The starting design was a 94-residue minibinder that lay against its target, an ABM domain-containing protein, using its third helix and the loop that followed. All structures and binding outcomes described here came from computational prediction, and none was measured in a laboratory.

Target sequence: MAYLRTTVARWDMDLFSPEAEEIFRRIGTEGVQVFRRQPGFVRYRLMRADASTTVAVAEWESEALGLAGAQNFRAWLGESGIMDHLTLETRAGDLVAAS

Starting binder sequence: MKVLKKEIKKTEKLIKEETDPEELKFLKRYLEALKEFLKVLKKQKKKYEKGEKIDEKEIVEALKKIEEVQENDGKGMKHKLVFPFNFSDIYEKD

Here is the predicted structure of the unmutated complex.
Amino acid sequence: MAYLRTTVARWDMDLFSPEAEEIFRRIGTEGVQVFRRQPGFVRYRLMRADASTTVAVAEWESEALGLAGAQNFRAWLGESGIMDHLTLETRAGDLVAAS
Amino acid sequence: MKVLKKEIKKTEKLIKEETDPEELKFLKRYLEALKEFLKVLKKQKKKYEKGEKIDEKEIVEALKKIEEVQENDGKGMKHKLVFPFNFSDIYEKD
């Protein structure tokens, strides 16, 4: 059963700043490669919702693979120093409808 | 399992060094969740080595508890605790 994770992040910086732009560039290059290496990874989308909040959506082939993949991506966030700037709140469940 | 055991030892060391009661409460809950996950992984690895069917749901539930601690108990805490995990670690020989 396909598995979808929605993660809200609150940041300690202005997400329209040059510092945030560099972080997004790193996520879009280095971070995406972490996802692509994970078994069961399907898709990742990152949205800047306002000046201090992002919302990410990640799709996985299963709950088991999604939980493991999320830990690996968060390990990268830790290694890169990005995790120090944010807090995360995740809601996840089965993908029950899609186009 | 080497990565998980390493994370357990790291967390035990942090507990010994930490003096803030709220950080200690968080670290102890995290350590408890890690130890439970290790117990589950050892159980399922032993079953796999005997040719028995592993219970992936038990592994998933233990990992979900770790994530809950990270997000709920870890909110506002200075320790940003994360660790990598791959399901292949269950199937690899020691």

Along the binder's third helix, Val60, Leu63 and Lys64 gathered around Leu67 on a target helix, and Lys64 formed a salt bridge with target Glu63. Farther along, the binder's Glu67 paired with target Arg5 and Arg74, while its Gln70 hydrogen-bonded to target Gln71. Binder Glu71 also paired with target Arg74 and reached a target strand at Leu88, Glu89 and Thr90. The binder's loop, from Lys80 to Phe87, covered target Ala64, Ala68, Asn72, Arg74, Ala75 and Met83. Each variant was made from the working design, meaning the best one up to that point.

The first variant put leucine in place of Phe37, in the binder's second helix, and came out ahead in the prediction. Neither side chain had a lasting contact with the target, so the interface did not explain the gain. An effect on the binder's own fold was one possibility. Leu37 was carried forward.

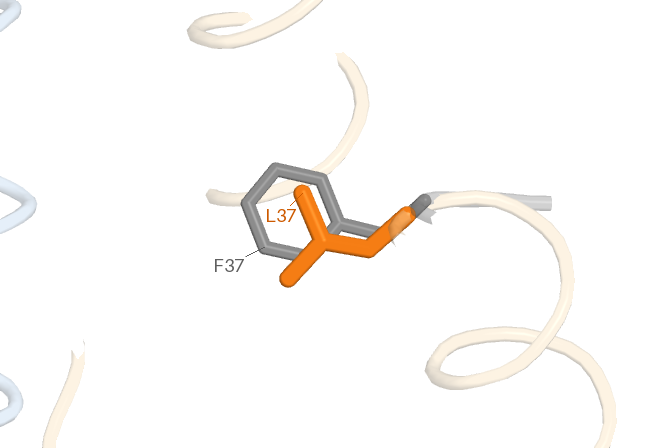
Leucine in place of Phe37, with no target residue near enough to draw; close-ups show the old side chain in gray, the new one in orange and target residues in blue. Only one of the repeated predictions is pictured each time, with dashes for its possible hydrogen bonds; the text counts only contacts that most of the models share.

Tyrosine in place of Leu63, in the binder's third helix, was predicted to diminish binding greatly. Leucine had rested against target Leu67. Tyrosine kept that contact and reached target Gln71, but binder Phe87 lost touch with target Ala68. The larger ring may have crowded the area where the binder's helix and loop met the target, and Leu63 stayed.

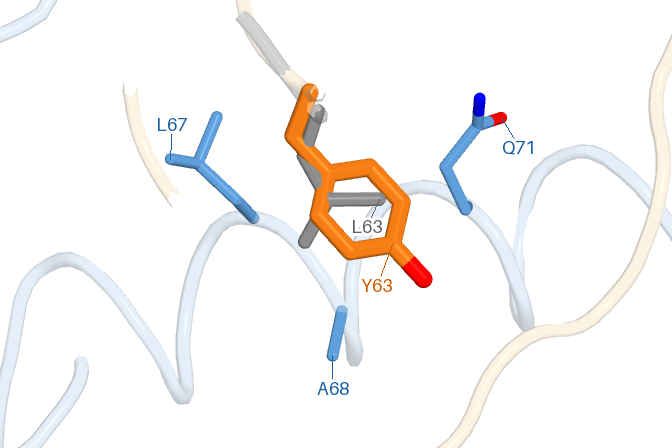
Tyrosine in place of Leu63, with target Leu67, Ala68 and Gln71.

With tyrosine in place of Phe85, in the binder's loop, the design came out ahead in the prediction. Both residues lay against target Ala68 and made a backbone hydrogen bond to target Asn72. Elsewhere, binder Leu63 gained contact with target Ala68, while binder Glu56 and Phe87 left target Ala64. The added hydroxyl had no evident partner, so the benefit may have come from a small change in seating. Tyr85 joined the working design.

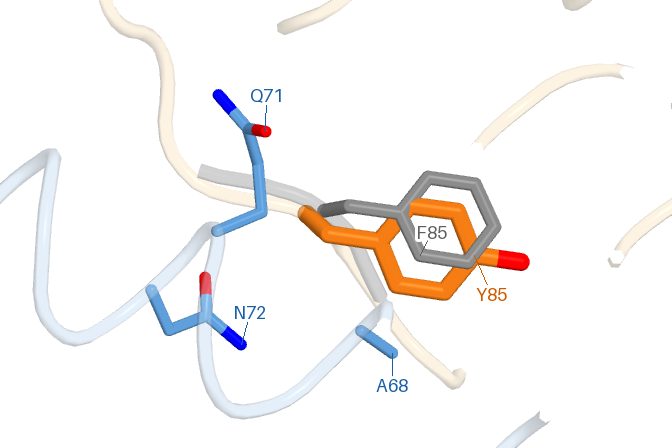
Tyrosine in place of Phe85, with target Ala68, Gln71 and Asn72.

Serine in place of Phe83, in the same loop, fell far behind in the prediction. Like the phenylalanine, serine touched target Gln71, and binder Gln70 gained a hydrogen bond to target Arg74. A small polar side chain covers much less surface than an aromatic ring, and that loss probably outweighed the new bond.

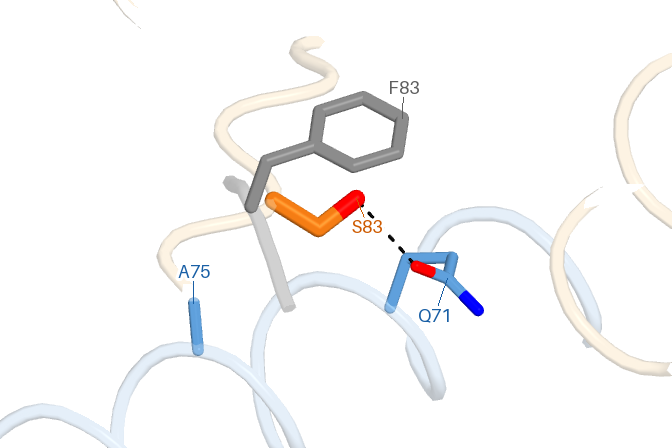
Serine in place of Phe83, near target Gln71 and Ala75.

Histidine in place of the binder's Tyr85 was predicted to diminish binding sharply. The contact with target Ala68 and the backbone bond to target Asn72 both survived, and binder Phe87 regained target Ala64. These contacts did not explain the drop, although histidine's smaller, more polar ring may have been a poorer cover for the alanine.

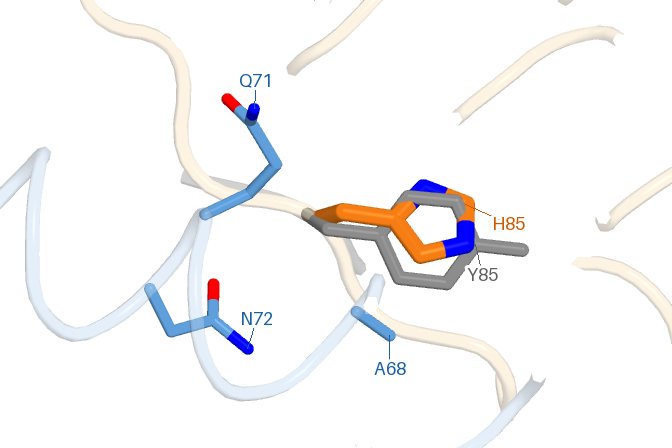
Histidine in place of Tyr85, beside target Ala68, Gln71 and Asn72.

The next variant, threonine in place of the binder's Phe83, came out far behind in the prediction. The ring's contact with target Gln71 gave way to a backbone hydrogen bond, and binder Gln70 again bonded to target Arg74. As with serine, extra hydrogen bonding apparently could not make up for a large nonpolar side chain.

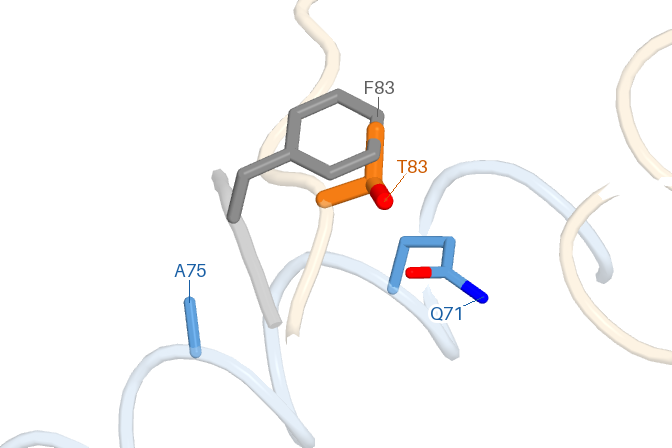
Threonine in place of Phe83, with target Gln71 and Ala75.

Tryptophan in place of the binder's Tyr85 greatly diminished predicted binding. It kept tyrosine's contacts with target Ala68 and Asn72, and binder Phe87 picked up target Ala64. However, binder Leu63 parted from target Ala68, and binder Glu67 no longer nestled against target Arg74. The double ring may have nudged the binder's helix away. Taken with histidine, this suggested a site suited to a single six-membered ring.

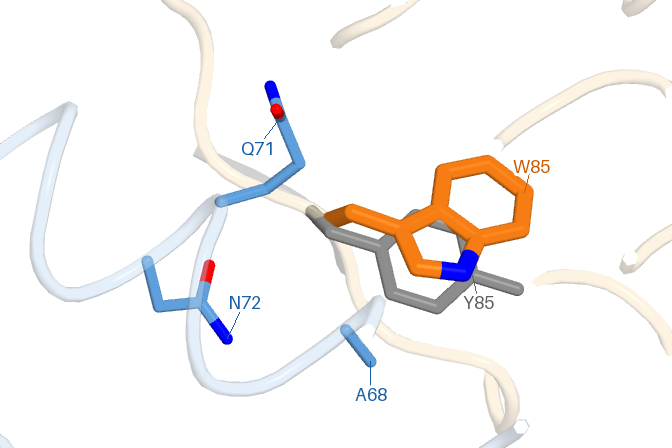
Tryptophan in place of Tyr85, near target Ala68, Gln71 and Asn72.

Isoleucine in place of Phe87, farther along the binder's loop, came out behind in the prediction. Phenylalanine had spanned target Pro39 and Ala68, whereas isoleucine touched target Leu65 and Ala68. Binder Glu56 gained target Ala64, and binder Leu63 lost target Ala68. The shorter, branched side chain seemed less able to bridge the target's helix and its neighboring loop.

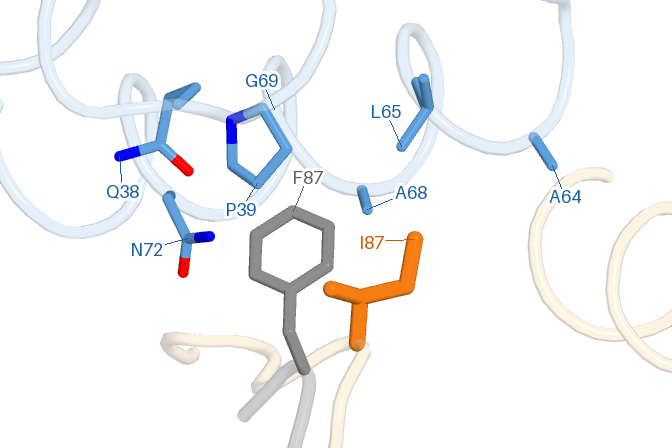
Isoleucine in place of Phe87, among target residues including Pro39, Leu65 and Ala68.

Putting phenylalanine in place of the binder's Leu63 left the variant far behind in the prediction. The ring kept leucine's contacts with target Leu67 and Ala68 and added target Gln71, so no lost contact accounted for the result. Since tyrosine had fared similarly, aromatic bulk or shape was a likelier cause than tyrosine's hydroxyl.

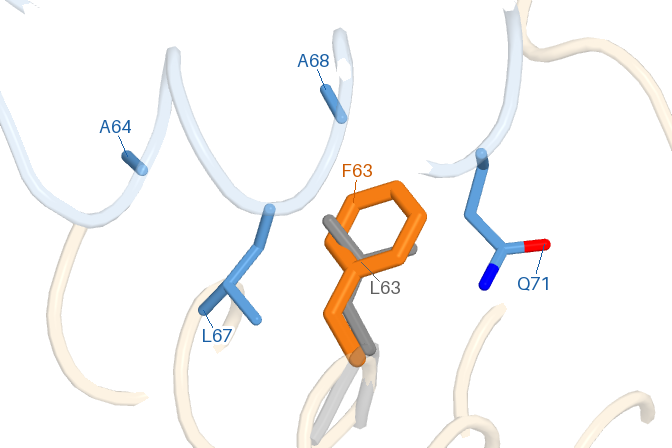
Phenylalanine in place of Leu63, with target Ala64, Leu67, Ala68 and Gln71.

Isoleucine in place of Val60, in the binder's third helix, was predicted to diminish binding. Both side chains sat against target Glu63, Ala64 and Leu67, and binder Glu71 gained a close contact with target Arg74. The contacts offered no clear cause, though there may have been little room for the extra carbon.

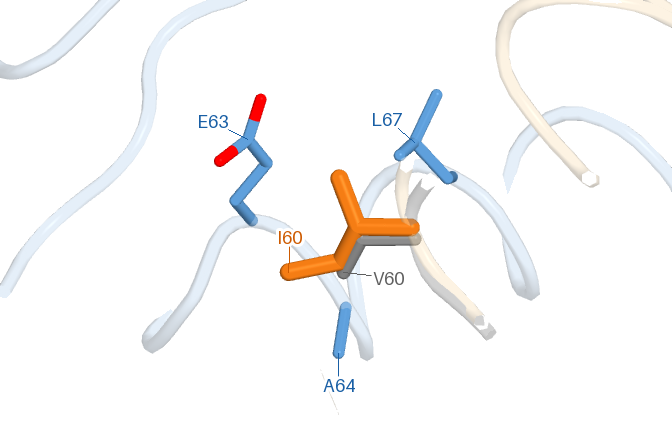
Isoleucine in place of Val60, beside target Glu63, Ala64 and Leu67.

A variant with arginine in place of the binder's Lys64 came out behind in the prediction. Arginine preserved the salt bridge to target Glu63 and the contact with target Leu67. Yet binder Leu63 lost target Ala68, and binder Glu67 lost its close fit against target Arg74. The charge was unchanged, so arginine's broader tip may have shifted the helix.

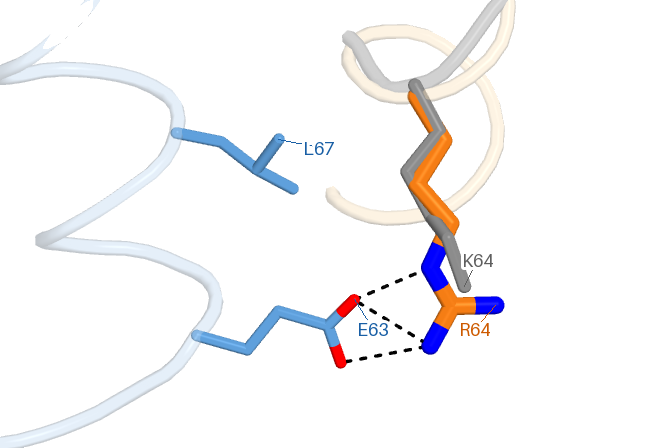
Arginine in place of Lys64, with target Glu63 and Leu67.

Glutamate in place of the binder's Lys64 was predicted to diminish binding by a wide margin. It still leaned on target Leu67, but the salt bridge was gone, and its negative charge now sat beside that of target Glu63. Binder Leu63 also lost target Ala68. Repulsion was the likely problem, and new contacts from binder Glu71 to target Arg74 and binder Phe87 to target Ala64 did not offset it.

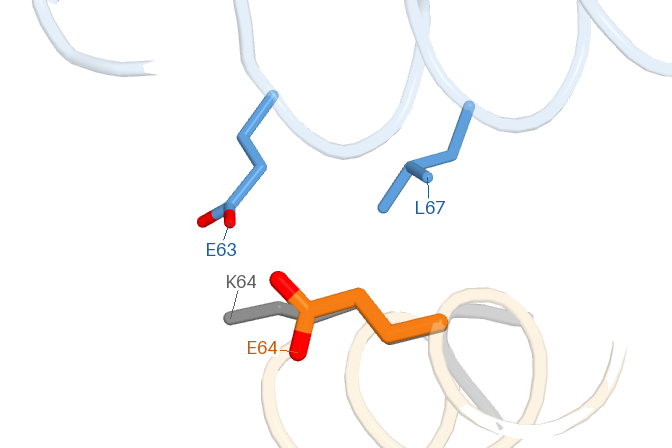
Glutamate in place of Lys64, near target Glu63 and Leu67.

Phenylalanine in place of Pro84, in the binder's loop, was predicted to boost binding. Proline had touched target Ala75, while the new residue lay against target Asn72, and binder Gln70 gained a hydrogen bond to target Arg74. That bond had also appeared in variants that fell behind, so the ring's broad surface or the release of proline's backbone constraint seemed a better explanation. Phe84 was kept alongside Leu37 and Tyr85.

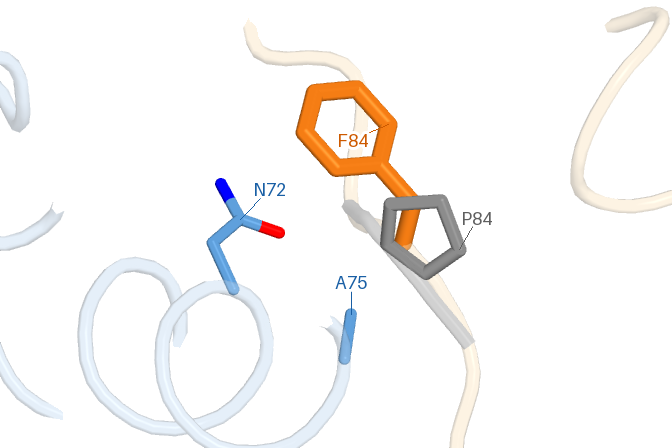
Phenylalanine in place of Pro84, with target Asn72 and Ala75.

Isoleucine in place of the binder's Phe87, tried on this updated working design, again came out behind in the prediction. Phenylalanine had been resting on target Pro39, Leu65 and Ala68, but isoleucine only grazed the first two. As before, binder Glu56 gained target Ala64 and binder Leu63 lost target Ala68. The repeat supported the idea that this position needed the ring's reach.

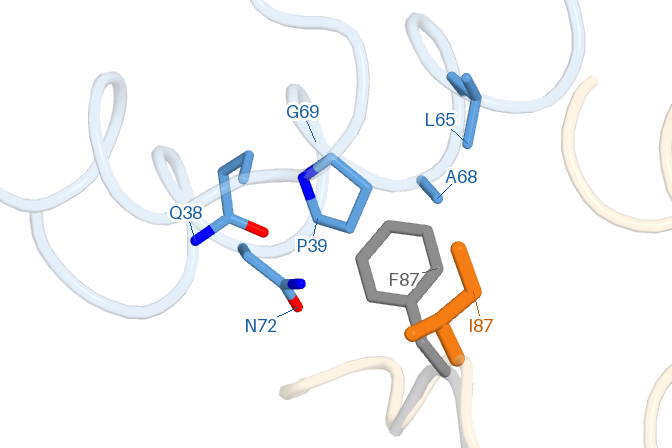
Isoleucine in place of Phe87, with target residues including Gln38, Pro39, Leu65 and Ala68.

Alanine in place of the binder's Val60 came out about level in the prediction. It kept contact with target Glu63 and Ala64 but not Leu67, and binder Gln70 lost its bond to target Arg74. Neither loss appeared to matter much, and the position seemed to accept shrinking more readily than growth. The working design retained valine.

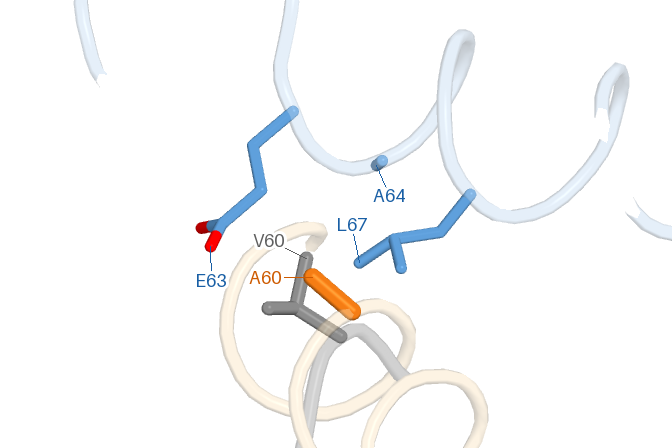
Alanine in place of Val60, near target Glu63, Ala64 and Leu67.

With glutamate in place of Gln70, in the binder's third helix, predicted binding diminished. The hydrogen bond to target Gln71 remained, and the one to target Arg74 became a salt bridge. Meanwhile, binder Glu71 lost its own bridge to that arginine and its snug contact with target Thr90. Binder Lys75, Phe83 and Phe84 gained contacts with target Thr87, Gln71 and Ala75, respectively. The adjacent glutamates probably competed for one arginine, disrupting a more useful pairing.

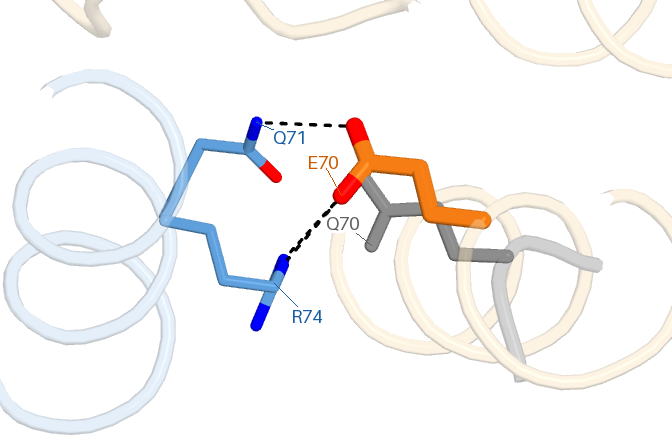
Glutamate in place of Gln70, with target Gln71 and Arg74.

Glycine in place of the binder's Phe83 landed far behind in the prediction. Where the ring had pressed on target Gln71, glycine merely brushed target Gln71, Arg74 and Ala75. The loop's contacts rearranged: binder Lys80 left target Met83, binder Val82 traded target Ala75 for Gly78, and binder Phe84 moved from target Asn72 to Gln71. This suggested that Phe83 helped hold the loop in position, a task poorly suited to any of the small replacements.

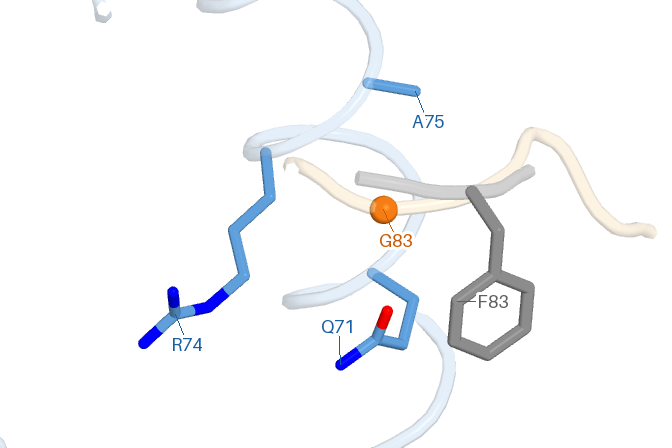
Glycine in place of Phe83, beside target Gln71, Arg74 and Ala75.

Glutamate in place of the binder's Lys64, now with Phe84 present, was once more predicted to diminish binding greatly. Contact with target Leu67 persisted and binder Glu71 settled against target Arg74, but the salt bridge to target Glu63 again became a meeting of like charges. The revised loop evidently did not compensate.

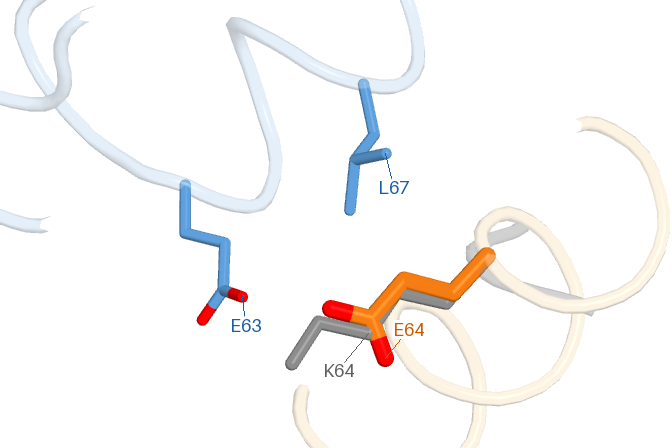
Glutamate in place of Lys64, beside target Glu63 and Leu67.

The best design overall carried leucine in place of Phe37, phenylalanine in place of Pro84 and tyrosine in place of Phe85. It came out far ahead of the starting design in the prediction, and its interface was modelled with confidence.

Final binder sequence: MKVLKKEIKKTEKLIKEETDPEELKFLKRYLEALKELLKVLKKQKKKYEKGEKIDEKEIVEALKKIEEVQENDGKGMKHKLVFFYNFSDIYEKD

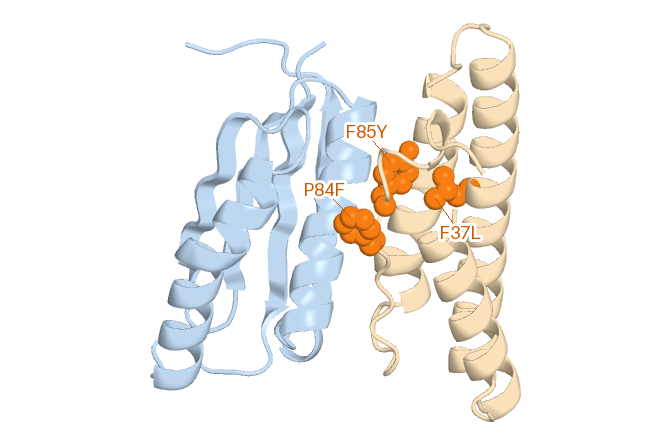
The whole final complex, with the target in pale blue, the binder in pale orange and the side chains that differ from the start as orange spheres.

Against this target, the predictions favored a binder helix with modestly sized nonpolar side chains near target Ala64, Leu67 and Ala68: valine or alanine at position 60 and leucine at 63. Lysine at binder position 64 suited target Glu63 better than arginine did. The binder's Glu67 and Glu71 met the positive patch formed by target Arg5 and Arg74, though neither was itself varied, and neutral glutamine was preferred to glutamate at 70. Away from the interface, leucine was favored over phenylalanine at 37.

In the binder's loop, the predictions favored aromatic side chains: Phe83 on target Gln71, Phe84 on target Asn72, Tyr85 on target Ala68, and Phe87 across target Pro39, Leu65 and Ala68. The binder replacements to avoid were small residues at 83, histidine or tryptophan at 85, isoleucine at 60 or 87, aromatic rings at 63 and a negative charge at 64. An added contact was a poor guide by itself, since several variants gained one and still came out behind in the prediction.